Designing a nanobody against a DUF2935 protein

The target is a DUF2935 domain-containing protein from Eubacteriales, and the sequence used here may be just one domain of it. The site is a helical surface where hydrophobic side chains mix with charged and polar ones.

Target sequence: MYCYTYLPSLECGLRELILWSEISSQHPVFFINVAQCLNLNLTPQIVADLNRMKNCFNSINNEARPLLSLLTYQNHIDYSLAHSTSQLMQQFLHYDQELLAFIQHLKAYGQNQPVWQTLVSHIENEQIYMYRLISTLREQIFQSQQPPNMMPPKPP

Starting nanobody: QVQLVESGGGLVQAGGSLRLSCAASGFTSSNNSPHWYRQAPGKEREWVAAIYTFFTREHYADSVKGRFTISRDNAKNTVYLQMNSLKPEDTAVYYCNVLSIDPSNDIYHYWGQGTQVTVSA

This is the structural model for those sequences.
């Protein structure tokens, strides 16, 4: 579901956050599994760091799902739900930036392995896209909370 | 605007030491994970070291492990690369790099101008 039509909705923002936090939690697993298949020797420290990042994105997903359930069950929006969603989005943006920095380290592994370099670059581009998307949705939620003159967001 | 200024390079004999500095300014947040890269003449830029705030702190390229140490001083917003037991193979221009977010929510990699390190035999 993509929320850049007429007006952004809190529900649409939560659904995107749930989707992309799940995908982001899978990316560290892809790195670990593909490196193993390619016989790239990721150190135990790198594997542990990747698992920590997986858990960070899983935590956001686990916190976002109850908010969506409460929103759809109550069938109304209040400012407390919007605030909680905005805080989770900020947390996502923080972990996304940390992962993007760590991906630079991962590129040093398998420099002569085109499958590895393609995977790492693809995931990097997806995390950049997610950053822009979640940033835009978070700003739109703030605008929905305050009834000012709405400006369309820039497309990704 | 983000600015990175490297310093501390110079000429040193093999086995010697140098300490590089990267002074950073213009960040809208303190969230960064500085990296050091180097580029020898006629070669591609290669990653050397990084220090993270969220992940395990310090990571090094195999070619420099045990000889180089990355550290940071958050009060001065400065990152250091202590280089010991220098070899002629370490001769390169050294660059620092950070990932930053500008006010329009764009993600950029920022590079300093570089500092020359020359290790004579």
């Amino acid at each position: 579901m993509y929320c850049y039509t007429y007006l952004p909705s809190l529900e649409c923002g939560l659904r995107e956050l749930i989707l992309w936090s799940e995908i982001s939690s899978q990316h560290p697993v892809f790195f670990i599994n593909v490196a193993q298949c390619l016989n790239l020797n990721l150190t135990p420290q790198i594997v542990a760091d990747l698992n920590r990042m997986k858990n960070c994105f899983n935590s956001i997903n686990n916190e976002a799902r109850p908010l969506l359930s409460l929103l759809t069950y109550q069938n109304h929006i209040d400012y407390s739900l919007a605030h909680s969603t905005s805080q989770l989005m900020q947390q996502f943006l923080h972990y996304d930036q940390e992962l993007l920095a760590f991906i630079q380290h991962l590129k040093a592994y398998g420099q002569n392995q085109p499958v590895w370099q393609t995977l790492v670059s693809h995931i990097e581009n997806e995390q950049i896209y997610m950053y822009r998307l979640i940033s835009t949705l978070r700003e739109q939620i703030f605008q929905s909370q305050q009834p000012p003159n709405m400006m369309p967001p820039k497309p990704p | 605007q983000v600015q990175l200024v490297e310093s501390g390079g110079g000429l040193v004999q093999a086995g010697g030491s140098l300490r590089l500095s990267c002074a950073a300014s213009g960040f809208t947040s303190s969230n960064n994970s500085p990296h050091w890269y180097r580029q020898a003449p006629g070669k591609e830029r290669e990653w050397v070291a990084a220090i993270y705030t969220f992940f395990t702190r310090e990571h090094y390229a195999d070619s420099v492990k045990g000889r180089f140490t990355i550290s940071r001083d958050n009060a001065k917003n400065t990152v250091y690369l202590q280089m010991n037991s220098l070899k002629p193979e370490d001769t390169a221009v050294y660059y620092c790099n950070v990932l930053s977010i500008d006010p329009s929510n764009d993600i950029y990699h920022y590079w300093g101008q570089g500092t020359q390190v020359t290790v004579s035999a």

Residues are numbered sequentially along each chain, without an antibody scheme. Nothing here is measured in a lab: the structures and the verdict on each replacement are computed. Each round changes the nanobody, working from the best design so far, and only improvements carry forward.

1. What happens with His59→Ser and Asp106→Tyr? In CDR2, His59 touches target Gln45 and Phe102 and hydrogen-bonds to Asp49 and His105, while CDR3's Asp106 forms a salt bridge with target Arg132. Predicted affinity is far lower, and no reliable complex emerges. Losing a well-connected ring and a charge pair together may be too much, though their shares cannot be separated.

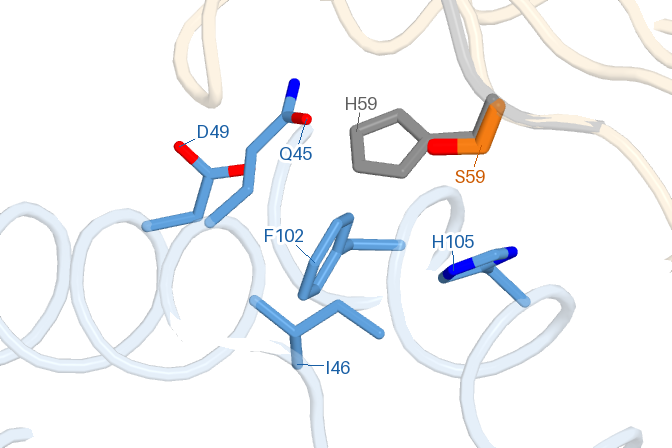
His59→Ser is overlaid on the earlier pose, with the old side chain gray, the new one orange, and target residues including Asp49, Phe102 and His105 blue. Here and below, any dashes link polar atoms that lie close in one sampled model; only those that persist from model to model count as bonds in the text.

2. How do Phe55→Lys and Leu99→Ser fare? CDR2's Phe55 lies against target Asp49, Met53, Glu98, Leu99 and Phe102, and the nanobody's own Leu99, in CDR3, meets target Leu100. The pair gives much lower predicted affinity, with no dependable placement. Both replacements remove hydrophobic surface, which the acids near position 55 apparently cannot make up for by attracting lysine.

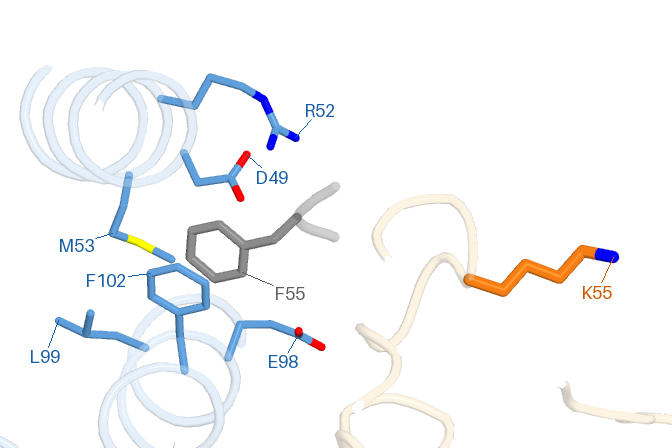
Phe55→Lys is overlaid on the earlier pose near target Asp49, Met53, Glu98 and Phe102.

3. What does Tyr52→Phe do? This CDR2 tyrosine rests on target Ala101 and Phe102. Without its hydroxyl, predicted affinity is lower. The ring keeps both partners and adds target His105, but nanobody Thr56 loses its contact with target Gln45 and a backbone hydrogen bond to Asp49, and nanobody His35 leaves target Gln104. The cost may lie in these shifts elsewhere.

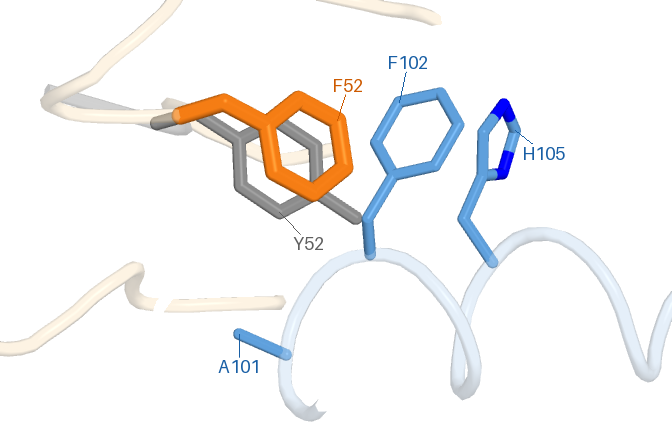
Tyr52→Phe appears with target Ala101, Phe102 and His105.

4. What about Asn105→Gln and Ile107→Phe in CDR3? Asn105 only grazes target Tyr131, Arg132 and Ser135, and Ile107 contacts target Ile128. Predicted affinity is about the same, so the starting design stays. The glutamine skims target Arg132, and the phenylalanine reaches target Leu100, Ile128 and Tyr131. That gain may be offset by nanobody His59 losing its links to target Gln45 and Asp49.

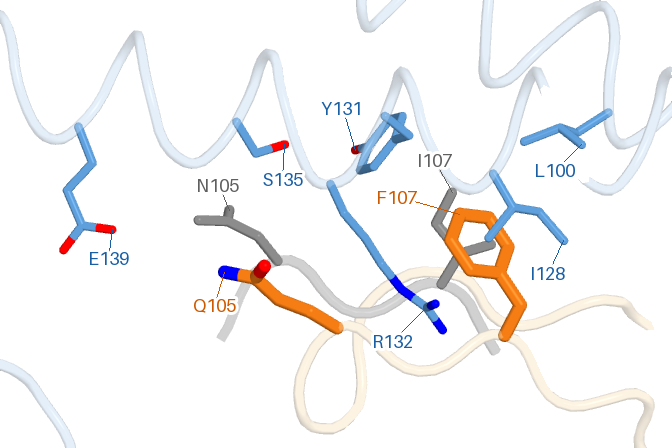
Ile107→Phe and Asn105→Gln appear with target Leu100, Ile128, Tyr131 and Arg132.

5. Where do Ser33→Leu and Asp106→Glu lead? CDR1's Ser33 brushes target Glu98 and Ala101, while Asp106 pairs with target Arg132. Predicted affinity falls steeply, and the binding position becomes uncertain. Leucine may crowd a tight space, or the longer acid may misplace its charge.

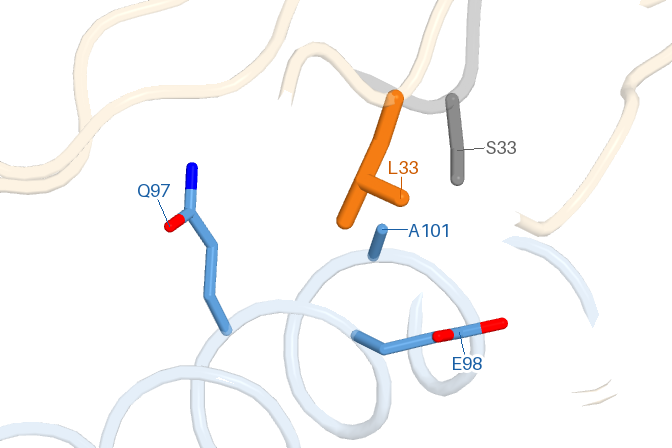
Ser33→Leu is shown beside target Gln97, Glu98 and Ala101.

6. What is the effect of Phe55→Tyr alone? The original ring touches target Met53, Leu99 and Phe102, along with Asp49 and Glu98. One added hydroxyl makes predicted affinity far lower and leaves no trustworthy complex. This partly hydrophobic spot probably lacks the room, or a suitably placed hydrogen-bond partner, for a polar tip.

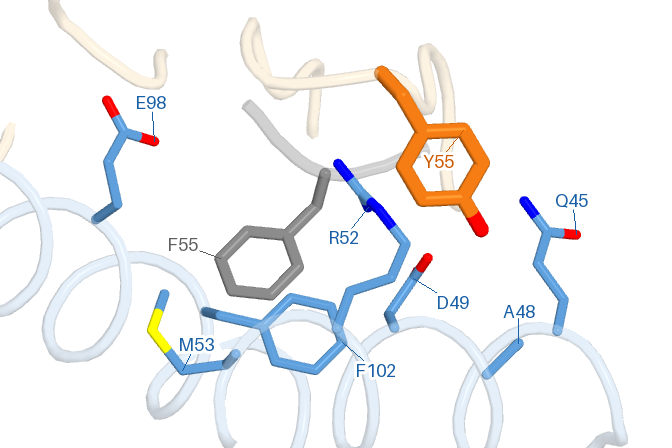
Phe55→Tyr is overlaid on the earlier pose among target Asp49, Met53, Glu98 and Phe102.

7. How does the design respond to Asn31→Phe and Tyr52→Trp? Asn31 in CDR1 hydrogen-bonds to target Gln97, and Tyr52 sits against target Ala101 and Phe102. The result is much lower predicted affinity, without a settled arrangement. Extra bulk at either position could be responsible, as could the loss of the asparagine's amide.

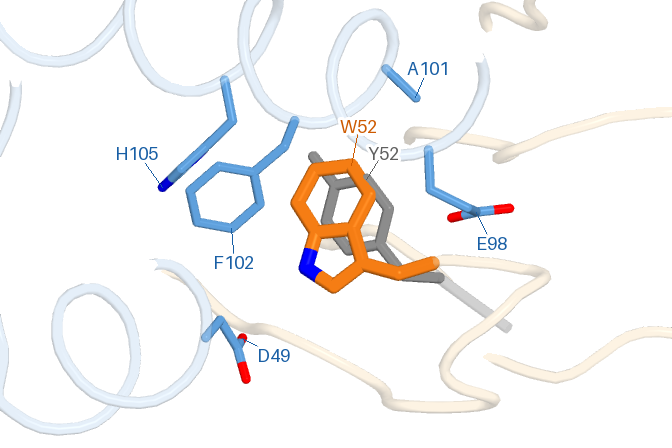
Tyr52→Trp appears with target Glu98, Ala101, Phe102 and His105.

8. What comes of Ile101→Glu? This CDR3 isoleucine leans on target Gln97 and Tyr131. Predicted affinity is higher, making this the best design so far. Glutamate stays against target Tyr131 and hydrogen-bonds to both it and Ser135, so it likely suits their hydroxyls better than a hydrocarbon does. New hydrogen bonds also join nanobody Thr56 to target Gln45, and the backbone of nanobody Leu99 to target Gln97.

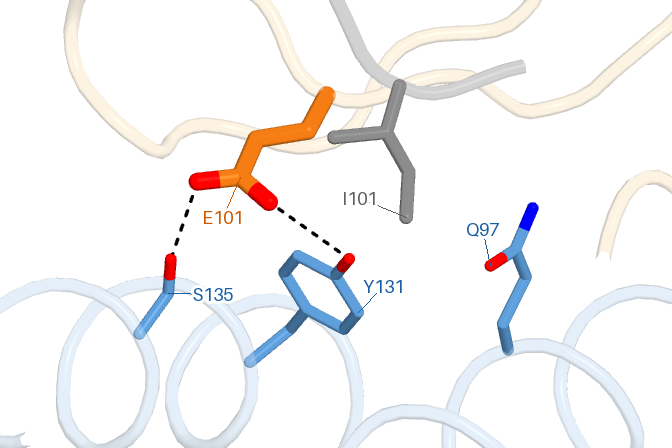
Ile101→Glu is shown with target Gln97, Tyr131 and Ser135.

9. With Glu101 in place, what do Tyr52→Lys and Leu99→Gln do? Tyr52 contacts target Ala101 and Phe102, and nanobody Leu99 now lies along target Gln97, Leu100 and Ala101. Predicted affinity drops sharply, and the nanobody cannot be placed reliably. Polar side chains are probably poor partners for this nonpolar stretch of helix.

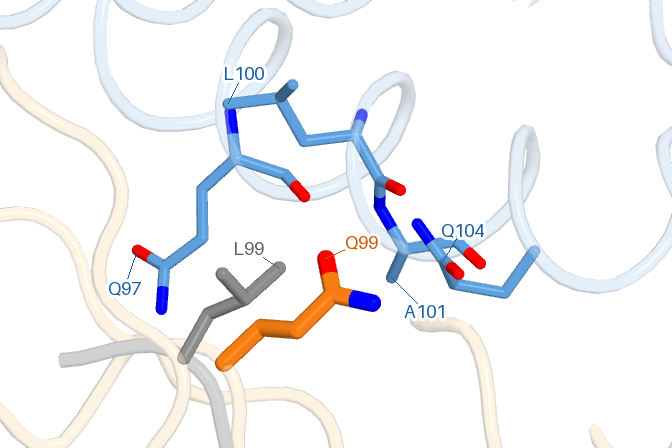
Leu99→Gln is overlaid on the earlier pose near target Gln97, Leu100, Ala101 and Gln104.

10. How does Thr56→Leu play out? In CDR2, Thr56 hydrogen-bonds to target Gln45 and Asp49. The replacement lowers predicted affinity. Leucine finds no lasting contact, and nanobody His59 no longer rests against target His105. The likely problem is that leucine has no hydroxyl to offer the two polar partners.

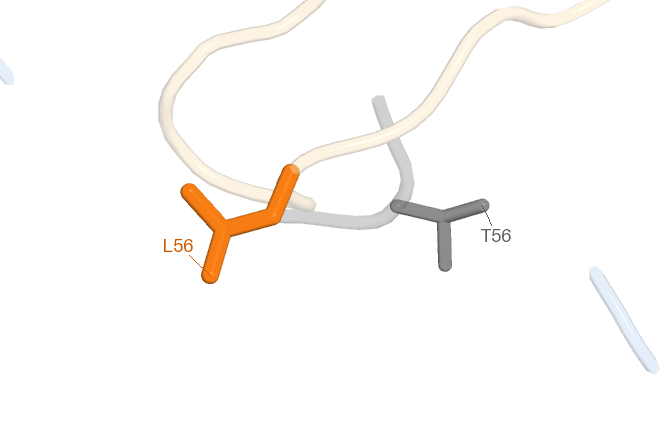
Thr56→Leu is shown with the old nanobody overlaid on the new pose and no target residue near enough to draw.

11. What follows from Asn31→Val? At this stage Asn31 makes a backbone hydrogen bond to target Gln97. Predicted affinity is essentially unchanged, and the asparagine stays. Valine makes no persistent contact, which suggests that this bond contributes little.

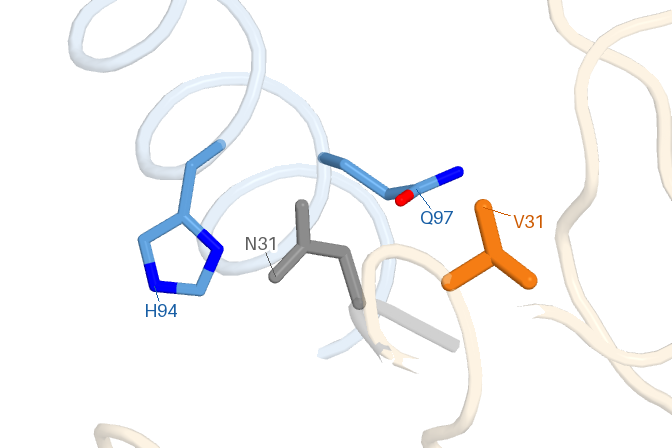
Asn31→Val appears beside target His94 and Gln97.

12. What if Tyr52→Trp comes with Ile107→Leu? Tyr52 meets target Ala101 and Phe102, while Ile107 now touches target Gln97, Leu100, Ile128 and Tyr131. Predicted affinity ends up far lower. Of those target partners, tryptophan keeps only Phe102, and leucine only Gln97 and Tyr131. Nanobody Arg57 also takes over target Gln45 and Asp49 from nanobody Thr56. The larger ring may displace CDR2, though the thinner CDR3 contact could matter too.

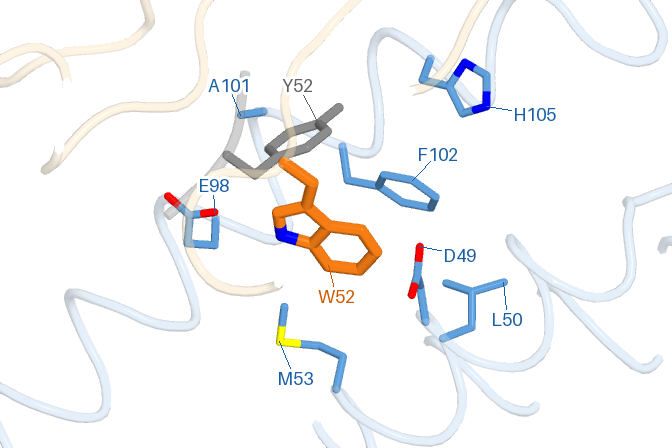
Tyr52→Trp is shown among target Asp49, Met53, Ala101 and Phe102.

13. What does Tyr52→Lys do by itself? The tyrosine again starts against target Ala101 and Phe102. This single replacement gives much lower predicted affinity. Lysine holds no stable contact, and nanobody Thr56 loses its hydrogen bonds to target Gln45 and Asp49. A flexible, charged chain seems unable to stand in for the ring, which could be enough to explain round 9.

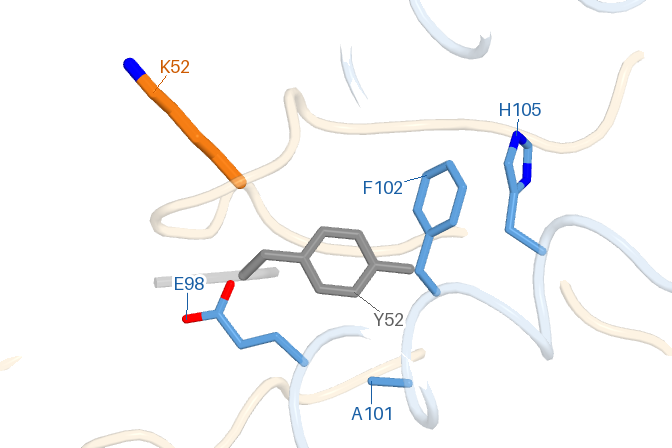
Tyr52→Lys appears with target Glu98, Ala101, Phe102 and His105.

14. How about Asp106→Glu with Ile107→Asn? Asp106 forms the salt bridge to target Arg132, and Ile107 nestles among target Gln97, Leu100, Ile128 and Tyr131. Predicted affinity is lower. Neither new residue keeps a consistent contact, and nanobody Glu101 trades its side-chain interactions with target Tyr131 for a backbone hydrogen bond. Keeping the charge does not preserve the bridge here, perhaps because it depends on the acid's length or on its hydrophobic neighbor.

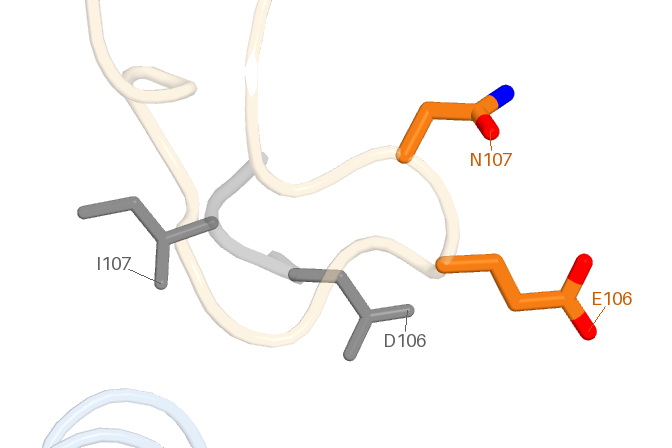
Asp106→Glu and Ile107→Asn are shown with the old nanobody overlaid on the new pose and no target residue within drawing range.

15. What do Phe54→Ile and Phe55→Leu bring? In CDR2, Phe54 touches target Tyr95 and Glu98, and Phe55 touches target Asp49, Met53 and Glu98. Predicted affinity rises, and both replacements join the best design so far. The old partners remain, while Ile54 adds target His94 and Leu55 adds target Arg52 and Phe102. Both make backbone hydrogen bonds to target Arg52 and Glu98. Smaller hydrophobic side chains may let the loop settle closer, though neither can be credited alone.

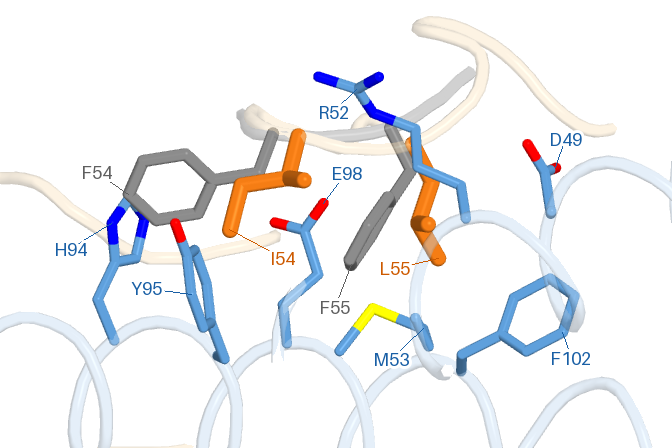
Phe54→Ile and Phe55→Leu appear with target Arg52, Met53, His94, Tyr95, Glu98 and Phe102.

16. What happens when Tyr52→Phe is paired with Glu58→Thr? Tyr52 now contacts target Glu98, Ala101 and Phe102, while CDR2's Glu58 just reaches target Gln45. Together they give higher predicted affinity, and both carry forward. Phe52 keeps the same partners, and Thr58 has no regular one. Nanobody Arg57 settles against target Gln45 and Asp49, although nanobody Thr53 loses hydrogen bonds to target His94 and Glu98. Since Tyr52→Phe alone did harm in round 3, the gain may come from removing the acid at 58, or from how phenylalanine fits the altered loop.

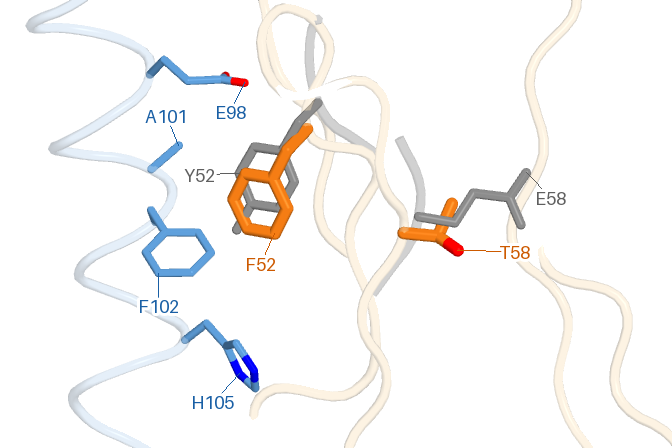
Tyr52→Phe and Glu58→Thr are shown with target Glu98, Ala101, Phe102 and His105.

17. How does Phe52→Lys fare in this setting? The ring covers target Glu98, Ala101 and Phe102. Predicted affinity is far lower, with no convincing complex. As with the earlier lysines here, a possible charge pair with target Glu98 apparently cannot repay the lost ring contacts.

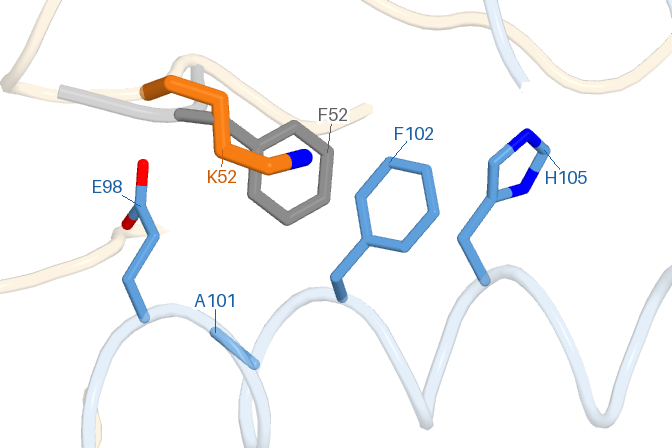
Phe52→Lys is overlaid on the earlier pose near target Glu98, Ala101 and Phe102.

18. What results from His109→Tyr? This CDR3 histidine lies against target Gln104. Predicted affinity holds about level, so the histidine stays. Tyrosine keeps that contact and adds a hydrogen bond to target Glu124. Any benefit may be canceled as nanobody His59 loses touch with target Phe102, and nanobody Leu99 with target Ala101.

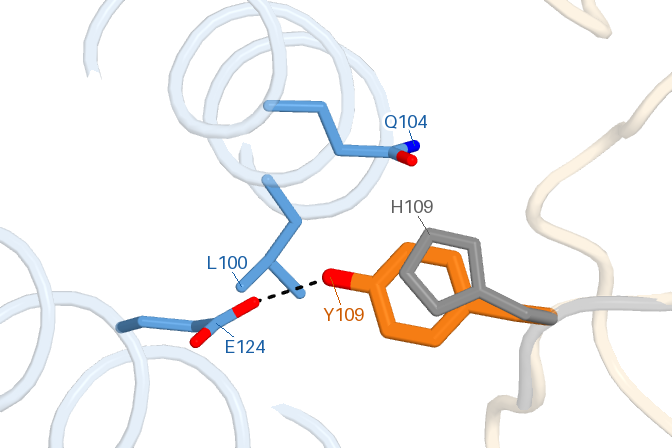
His109→Tyr appears with target Leu100, Gln104 and Glu124.

The best design overall comes from round 16 and carries Tyr52→Phe, Phe54→Ile, Phe55→Leu, Glu58→Thr and Ile101→Glu. Its predicted affinity is far higher than the starting nanobody's, and its interface is modeled with confidence.

Final nanobody: QVQLVESGGGLVQAGGSLRLSCAASGFTSSNNSPHWYRQAPGKEREWVAAIFTILTRTHYADSVKGRFTISRDNAKNTVYLQMNSLKPEDTAVYYCNVLSEDPSNDIYHYWGQGTQVTVSA

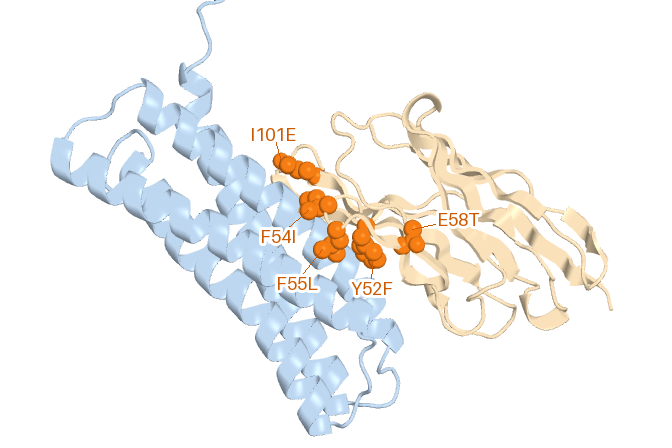
The whole final complex shows the target in pale blue, the nanobody in pale orange, and the side chains that differ from the start as orange spheres.

For this target, the predictions favor a compact, hydrophobic CDR2. That means phenylalanine or tyrosine at 52, depending on the surrounding loop, over target Ala101 and Phe102. It also means isoleucine at 54 by target His94 and Tyr95, together with leucine at 55 by target Met53. Alongside them, the best design keeps polar residues at 56, 57 and 59, with Arg57 and His59 engaging target Gln45 and Asp49.

In CDR3, the predictions favor glutamate at 101 to hydrogen-bond with target Tyr131 and Ser135. They also support hydrophobic side chains at 99 and 107 around target Leu100, and aspartate at 106 opposite target Arg132, although those three positions are changed only in paired replacements. Nanobody positions 31, 105 and 109 each tolerate at least one alternative.

The clearest things to avoid are lysine at 52, tyrosine at 55 and leucine at 56, each of which lowers predicted affinity on its own. Tryptophan at 52 and polar residues at 99 are also suspect, since every pair containing them gives far lower predicted affinity.